# A nanobody against a PqqD family protein from Microcoleaceae

The surface covered by this nanobody combined strands, helices and connecting loops of its target, a PqqD family protein from Microcoleaceae. Nonpolar and aromatic side chains lay there alongside both acidic and basic ones. All structures and outcomes described here were computed by structure prediction, and none was tested in the laboratory.

Target sequence, possibly one domain of the protein: MPKFYIPKYVTTTILEDVIILMDLRKNTYYALKDSAVEFWQALEKYDSFDLAINEVSKSYNASKDVIKKDMENFVFSLLKAGLLDRRPTGI

Starting nanobody sequence: QVQLQESGGGLVQAGGSLRLSCAASGNLGNIDRTGWYRQAPGKEREFVAGIYSGGSTRYADSVKGRFTISRDNAKNTVYLQMNSLKPEDTAVYYCAVLKRIPGSIHLFNIYWGQGTQVTVSS

Here is the predicted structure of the unmutated complex.
């Protein structure tokens, strides 16, 4: 399972029902809502995709497989936007 | 791109009223919500009120019953009516739009206005 990292240039701010992410390189703001908020917070806490999926699954009545597929697509969007990085340490 | 222009801020005595406006222009498709946020000196920006694409509204507990958010779709403008203002309402008020990113799941762009100062004197 590849590990994902929140880059140092991404900051997180919680505004009641959304998380605001700022990419400090681009001065670009993003928002996350609903299950994405819970997933992001779990990823910050556990630093594990599988543990984050388990945490989100506790809060929603959808099957774990449905949640996993949905969050995989979300991770793809985050990687494409540069809000996550999957590189291991070192070059 | 979405451009937001706030107006209507100013100095008002406690108990008074102000009406803020947020005029939106640019590419206005796929908007999930328009909202008002505020930031007082030395504090983090906080949610005040929001209006969703379907017309439902939401308010922070601290402003419920005093503030009303509304929308005029013909003018692409969202309003915040602020009544019974208190000194603790003093802040810079920002309009923000959450716009869905095409092809992305759960990820939105957020666009901010420049802010308008509201000062409530005792």
């Amino acid at each position: 399972m590849p590990k994902f990292y929140i880059p140092k240039y991404v900051t997180t701010t919680i505004l009641e029902d959304v998380i605001i992410l700022m990419d400090l390189r681009k001065n670009t703001y993003y928002a996350l809502k609903d299950s994405a908020v819970e997933f992001w917070q779990a990823l910050e806490k556990y630093d594990s995709f599988d543990l984050a999926i388990n945490e989100v699954s506790k809060s929603y009545n959808a099957s774990k497989d449905v949640i996993k597929k949905d969050m995989e697509n979300f991770v793809f969007s985050l990687l494409k936007a540069g809000l996550l990085d999957r590189r291991p340490t070192g070059i | 791109q979405v451009q937001l222009q706030e107006s209507g801020g100013g100095l008002v005595q406690a108990g008074g009223s102000l009406r803020l406006s947020c005029a939106a222009s640019g590419n206005l498709g796929n908007i999930d919500r328009t909202g008002w946020y505020r930031q007082a000196p030395g504090k983090e920006r906080e949610f005040v009120a929001g209006i969703y694409s379907g017309g439902s509204t939401r308010y922070a507990d601290s402003v419920k019953g005093r503030f009303t958010i509304s929308r005029d779709n013909a003018k692409n403008t969202v309003y915040l009516q602020m009544n019974s203002l208190k000194p603790e309402d003093t802040a810079v008020y920002y309009c923000a739009v959450l716009k869905r990113i095409p092809g992305s799941i759960h990820l939105f762009n957020i666009y901010w206005g420049q802010g308008t100062q509201v000062t409530v004197s005792s």

Residues are numbered sequentially along each chain, not by an antibody scheme. In the starting model, the binder's CDR3 loop ran along the target strand carrying Tyr29, Tyr30 and Ala31 and reached the helices bearing Ala36, Phe74 and Ser77. CDR1, CDR2 and part of the framework met the target's Leu15, Glu16, Asp17 and Lys33. Each design introduced mutations into the reference, meaning the best binder so far, and was compared with it.

## 1. Isoleucine 110 to glycine

Mutating isoleucine 110 to glycine in CDR3 made computed binding go down. The isoleucine had rested against the target's Tyr29 and Tyr30 while its backbone formed a hydrogen bond with that of Tyr29. The mutant could not be placed reliably on the target. Glycine has no side chain and makes a backbone more flexible, so it probably weakened both the nonpolar contact and the strand pairing. The starting design remained the reference.

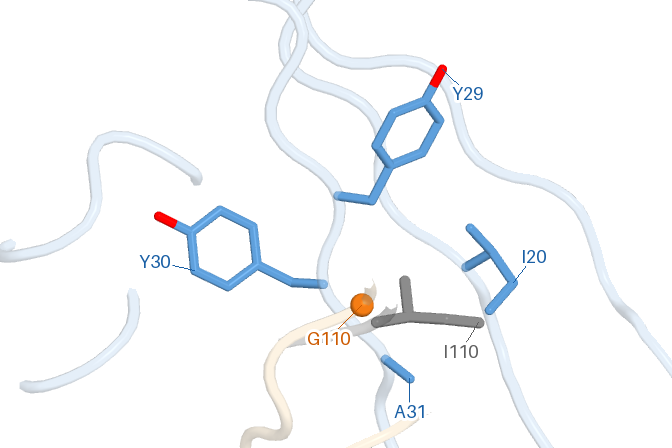
Isoleucine 110 to glycine near target Ile20, Tyr29, Tyr30 and Ala31, with the old side chain in gray, the new residue in orange and the target's residues in blue. These views use one predicted model apiece and draw its polar contacts as dashes; the text follows the consensus of the predictions, so the two can differ.

## 2. Serine 104 to asparagine

The mutation of serine 104 to asparagine, also in CDR3, underperformed in silico and was dropped. The serine had only grazed the target's Ser77, yet the mutant gave no dependable binding arrangement. So light a contact did not explain the result, although the larger amide may have been hard to accommodate in the loop.

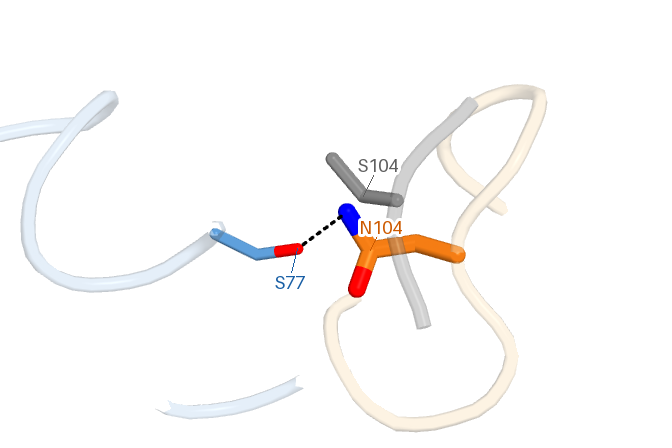
Serine 104 to asparagine beside target Ser77.

## 3. Leucine 107 to asparagine

Changing leucine 107 to asparagine was computed to be highly unfavorable. This CDR3 leucine had nestled among the target's Tyr30, Ser77 and Leu83, and without it the position of the binder became uncertain. Asparagine is close to leucine in size, but its amide needs hydrogen-bond partners, which this largely nonpolar site probably could not supply. The leucine was retained.

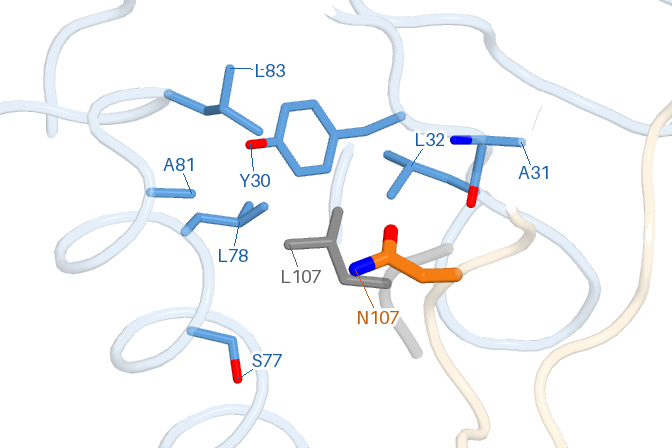
Leucine 107 to asparagine among target residues including Tyr30, Ser77, Leu78 and Leu83.

## 4. Phenylalanine 108 to leucine

Replacing phenylalanine 108 with leucine in CDR3 was expected to enhance affinity. Both residues lay against the target's Ala31 and Lys33, and both formed a backbone hydrogen bond with Ala31.

The differences appeared elsewhere. The binder's His106 gained a backbone hydrogen bond with target Lys33, its Ile110 reached target Ala31, and its Tyr52 formed a hydrogen bond with target Glu16. The binder's Arg33 also no longer sat close to the like charge of target Lys33. The smaller side chain may have let CDR3 settle more closely along the strand. This design became the reference.

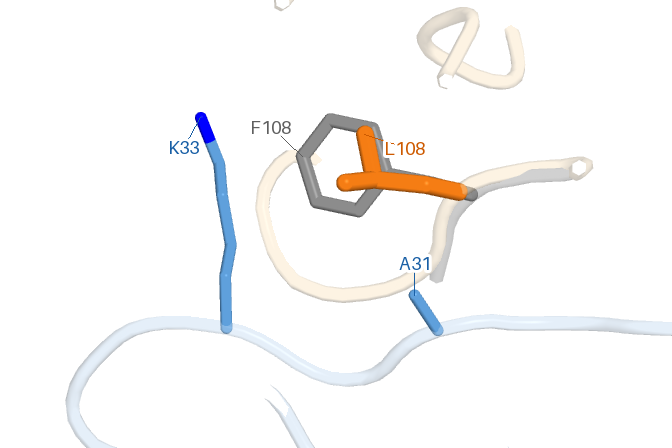
Phenylalanine 108 to leucine next to target Ala31 and Lys33.

## 5. Leucine 107 to asparagine, with Leu108 present

When leucine 107 to asparagine was tried in the new reference, computed binding went down sharply. The leucine had been in contact with the target's Tyr30 and Leu83, and the mutant again lacked a credible placement. The repeat suggested that this site's preference for a nonpolar side chain held with either neighbor at position 108. The mutation was discarded.

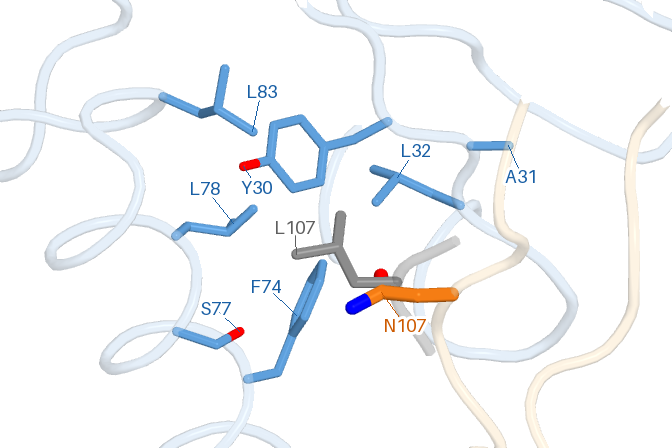
Leucine 107 to asparagine, shown with target Tyr30, Leu32, Phe74, Leu78 and Leu83.

## 6. Arginine 58 to tyrosine and leucine 107 to phenylalanine

Together, arginine 58 to tyrosine in CDR2 and leucine 107 to phenylalanine in CDR3 left computed binding about the same. Tyr58 still touched the target's Glu16 but, being uncharged, could not keep the arginine's salt bridge. Phe107 exchanged the leucine's contacts with target Tyr30 and Leu83 for target Leu32, Phe74, Ser77 and Leu78.

The binder also lost the salt bridge from Asp32 to target Lys33, the contact of Ile101 with target Tyr30, and the backbone hydrogen bond from Ile110 to target Tyr29. Gains and losses may have offset each other, but the effects of the mutations could not be separated. Neither was carried forward.

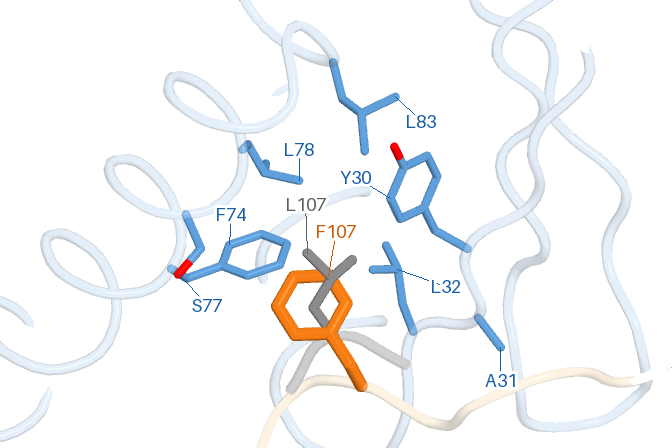
Leucine 107 to phenylalanine among target Tyr30, Leu32, Phe74, Ser77, Leu78 and Leu83.

## 7. Tyrosine 52 to serine

The CDR2 mutation tyrosine 52 to serine was expected to reduce affinity. The tyrosine had formed a hydrogen bond with the target's Glu16, whereas the serine made no persistent contact. Both carry a hydroxyl group, but serine probably held it too close to the backbone to reach the acidic loop. The reference kept its tyrosine.

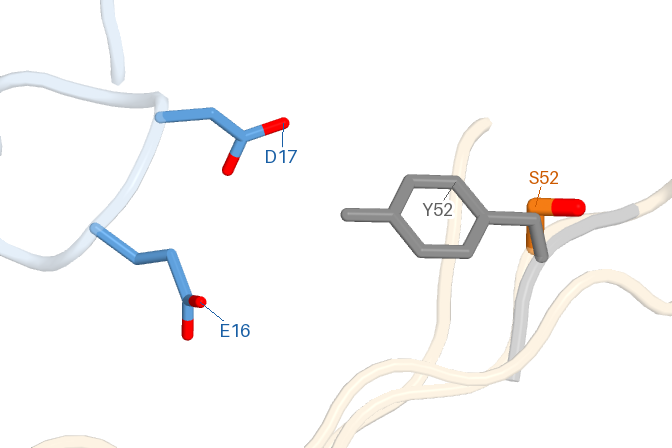
Tyrosine 52 to serine near target Glu16 and Asp17.

## 8. Histidine 106 to proline

Histidine 106 to proline, in CDR3, was computed to be unfavorable and was set aside. The histidine had lain against the target's Ala36, Asp70 and Phe74, with a hydrogen bond to Asp70 and a backbone hydrogen bond to Lys33. Proline kept only the backbone bond and the Ala36 contact. Its short, rigid ring offered nothing to the acidic Asp70 and may also have constrained the loop.

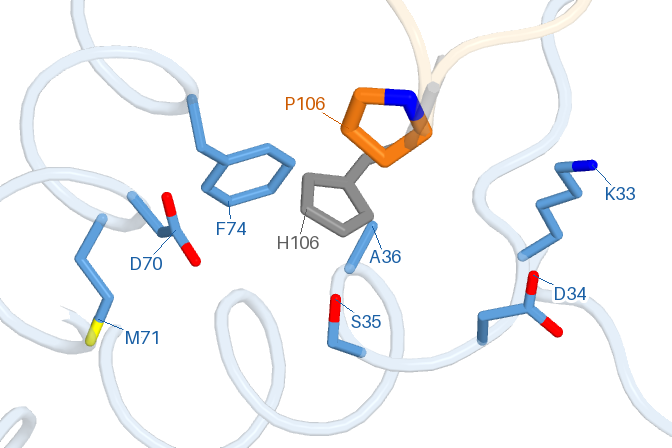
Histidine 106 to proline, shown with target Lys33, Ala36, Asp70 and Phe74.

## 9. Isoleucine 110 to leucine

With isoleucine 110 mutated to leucine, the binder outperformed the reference in silico. Leucine preserved the contacts with target Ile20, Tyr29 and Tyr30 and the backbone hydrogen bond to Tyr29. It gave up the contact with target Ala31, and the binder's Tyr52 lost its hydrogen bond to target Glu16. The contacts therefore did not account for the gain, though branching farther from the backbone may have suited this nonpolar patch. Leu110 joined Leu108 in the reference.

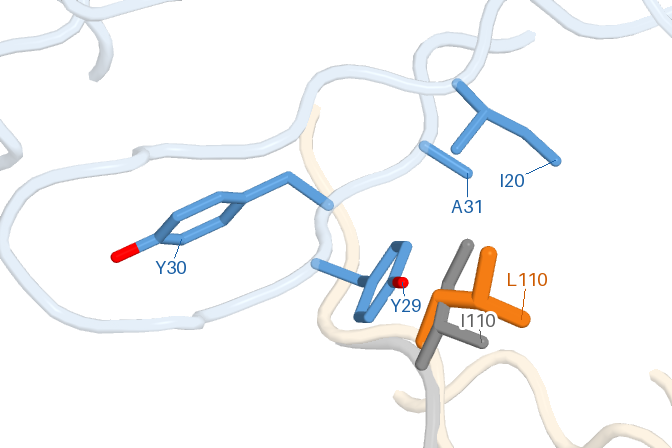
Isoleucine 110 to leucine against target Ile20, Tyr29, Tyr30 and Ala31.

## 10. Histidine 106 to tryptophan

Computed binding went down when histidine 106 was mutated to tryptophan. The larger ring kept the contacts with target Ala36, Asp70 and Phe74 and added Phe39, but the hydrogen bonds to Asp70 and the Lys33 backbone disappeared. The binder's Leu107 and Leu110 also lost contact with target Tyr30, and its Ser104 lost a hydrogen bond to target Ser77. The extra bulk appeared to have displaced the surrounding loop, and the histidine stayed.

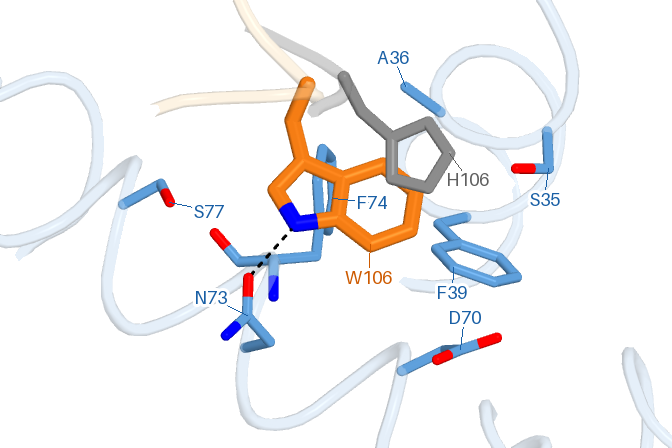
Histidine 106 to tryptophan among target Ala36, Phe39, Asp70 and Phe74.

## 11. Asparagine 109 to tyrosine

Asparagine 109 to tyrosine, in CDR3, was computed to be roughly neutral. The asparagine had merely brushed the target's Tyr29 and Tyr30, while the tyrosine made fuller contact with Tyr30. There seemed to be room for an aromatic ring, but the added contact brought no clear benefit and the reference was unchanged.

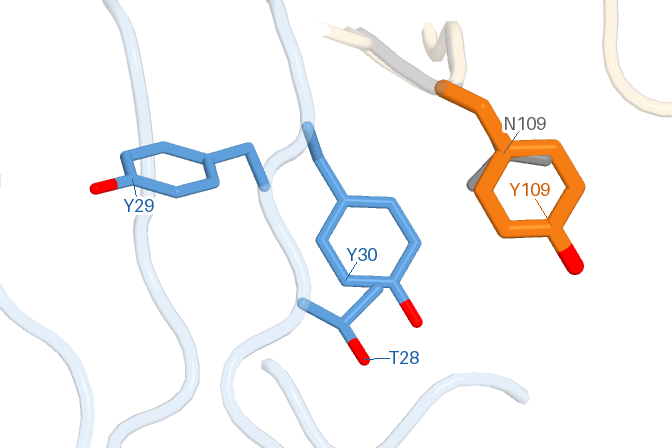
Asparagine 109 to tyrosine beside target Thr28, Tyr29 and Tyr30.

## 12. Leucine 110 to proline

Mutating leucine 110 to proline was expected to reduce affinity greatly. The leucine had covered target Ile20, Tyr29 and Tyr30 and paired with the Tyr29 backbone, but no trustworthy complex emerged for the mutant. Proline lacks a backbone amide hydrogen and fits poorly into strands. Taken with the glycine result, this suggested that the position needed both a substantial nonpolar side chain and a backbone suited to pairing. Leu110 was kept.

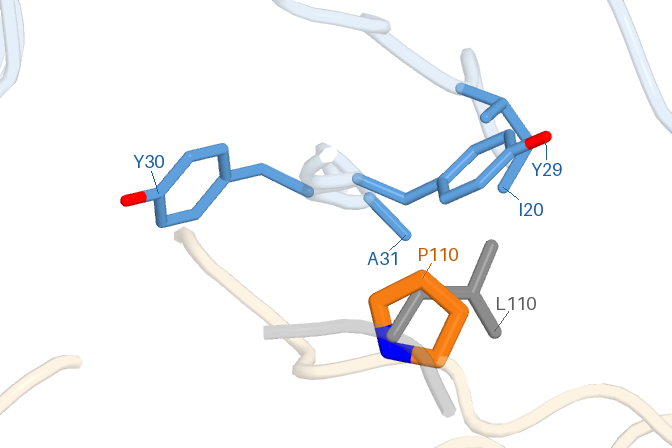
Leucine 110 to proline near target Ile20, Tyr29, Tyr30 and Ala31.

## 13. Histidine 106 to lysine

The mutation of histidine 106 to lysine performed on a par with the reference in silico and was not adopted. Lysine retained the backbone hydrogen bond to target Lys33 and the contact with Ala36, but lost the histidine's interactions with Asp70 and Phe74. Proline had shown the same pattern and fared worse, so those lost contacts alone could not explain the outcomes here. Lysine's flexibility, or its positive charge in the vicinity of target Asp70, may have made the difference.

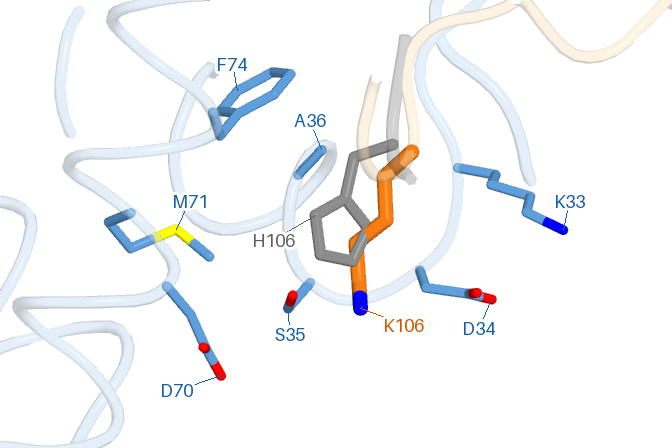
Histidine 106 to lysine, shown with target Lys33, Ala36, Asp70 and Phe74.

## 14. Arginine 33 to glutamate

Computed binding went up with arginine 33 to glutamate, a charge reversal in CDR1. The arginine had formed a salt bridge with the target's Asp17, and the glutamate formed one with the target's Lys33 instead. That lysine also gained a contact with the binder's Leu98 and was no longer near the positive charge of the binder's Arg100.

In exchange, the binder's Phe47 lost contact with target Glu16, and its Tyr52 lost the hydrogen bond it then made with target Asp17. A better charge match around the lysine probably outweighed these losses. The design became the reference.

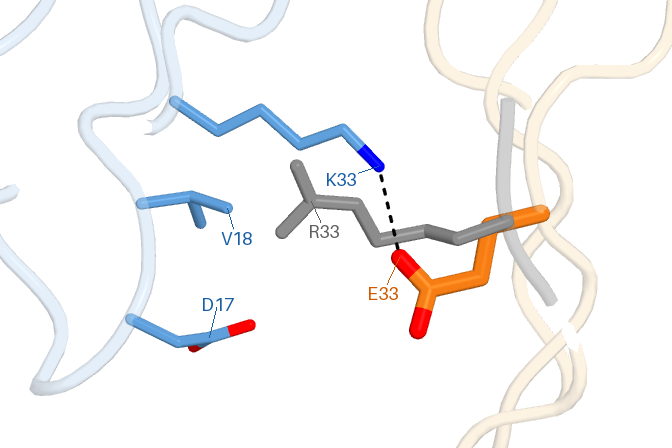
Arginine 33 to glutamate in the binder, near target Asp17, Val18 and Lys33.

## 15. Isoleucine 105 to phenylalanine and asparagine 109 to tyrosine

The paired CDR3 mutations isoleucine 105 to phenylalanine and asparagine 109 to tyrosine were computed to be favorable. Phe105, like the isoleucine, lay against target Asn73 and formed a hydrogen bond through its backbone with target Ser77. Tyr109 turned glancing contacts into firmer ones with target Thr28 and Tyr30, and the binder's His106 now reached target Phe39.

The aromatic rings may have broadened the covered surface. Tyr109 alone had been neutral, but in an earlier reference, and Phe105 was never tried alone, so neither could be credited individually. Both were carried forward.

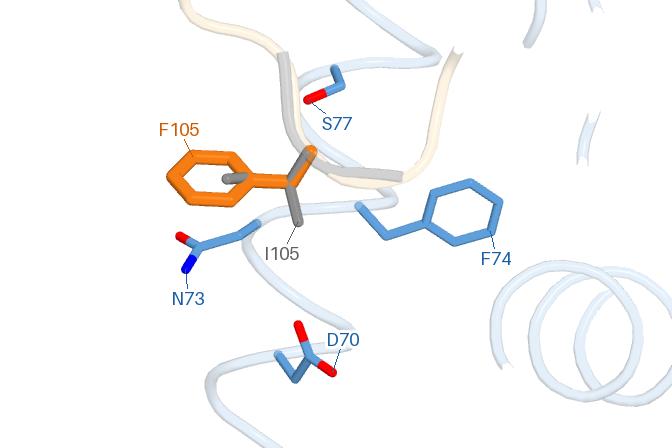
Isoleucine 105 to phenylalanine beside target Asp70, Asn73, Phe74 and Ser77.

## 16. Tyrosine 52 to asparagine

Tyrosine 52 to asparagine was expected to leave affinity essentially unchanged. By now the tyrosine only skimmed the target's Lys33, and the asparagine made no lasting contact. Elsewhere, the binder's Arg58 gained a contact with target Asp17, while its Leu98 lost one with target Lys33. Unlike the earlier serine mutation, this one removed no hydrogen bond to the acidic loop, which may explain why it was tolerated. The reference stayed as it was.

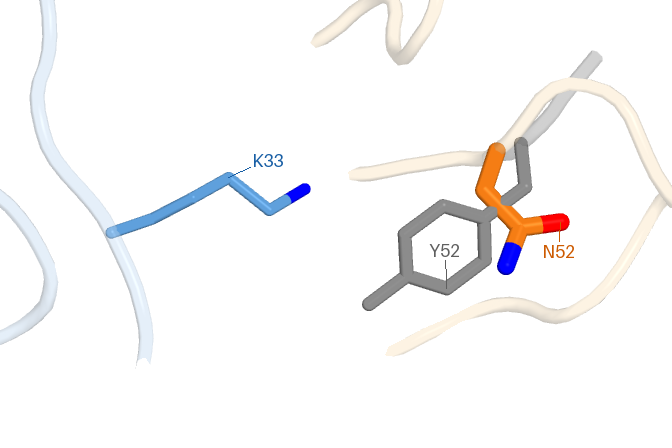
Tyrosine 52 to asparagine near target Lys33.

## 17. Isoleucine 101 to proline

The design carrying isoleucine 101 to proline in CDR3 underperformed in silico and was not kept. The isoleucine had leaned on the target's Tyr30, whereas proline had no consistent partner. The binder also lost the hydrogen bond from Tyr37 and the contact from Phe47 to target Asp17, along with the contact from Leu98 to target Ala31. Losses extending into the framework suggested that proline had reshaped the loop and shifted the binder.

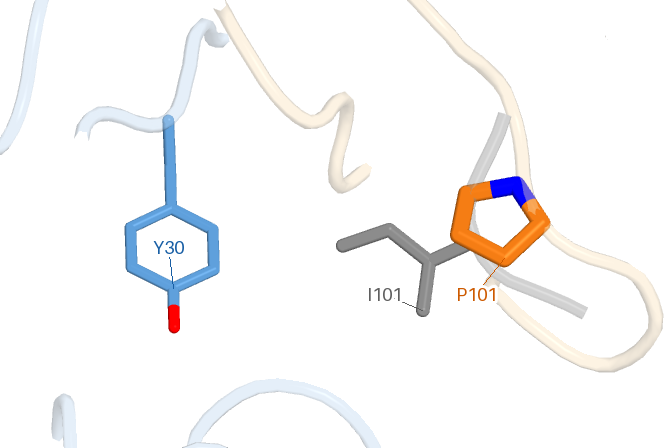
Isoleucine 101 to proline next to target Tyr30.

## The resulting nanobody

The best design overall was design 15, which differed from the start by Glu33, Phe105, Leu108, Tyr109 and Leu110. It far outperformed the starting nanobody in silico, and its interface was predicted with confidence.

Final nanobody sequence: QVQLQESGGGLVQAGGSLRLSCAASGNLGNIDETGWYRQAPGKEREFVAGIYSGGSTRYADSVKGRFTISRDNAKNTVYLQMNSLKPEDTAVYYCAVLKRIPGSFHLLYLYWGQGTQVTVSS

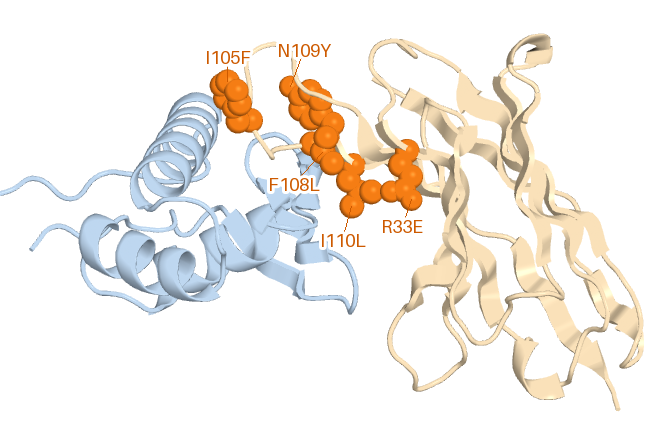
The whole final complex, with the target in pale blue, the binder in pale orange and the side chains that differ from the start as orange spheres.

## What the predictions favored at this surface

The predictions favored a CDR3 that paired with the target's strand, through backbone hydrogen bonds from binder positions 108 and 110 to target Ala31 and Tyr29. Leucine was the best residue tried at each. Position 107 called for a nonpolar side chain facing target Tyr30, Leu78 and Leu83, and the binder's Ile101 helped cover Tyr30. Aromatic residues at binder positions 105 and 109 were favored as a pair. At position 106, histidine fitted among target Ala36, Phe39, Asp70 and Phe74, with lysine a comparable alternative.

Around this core, the models favored acidic residues at binder position 33, alongside Asp32, facing target Lys33. Target Asp17 was met by the binder's Arg58, Tyr37 and Phe47, while Tyr52 seemed to matter only when it reached that acidic loop.

The predictions argued against proline at binder positions 101, 106 and 110, glycine at 110, tryptophan at 106 and asparagine at 104. Asparagine in the nonpolar site at 107 and proline in the strand pairing at 110 carried the largest computed penalties.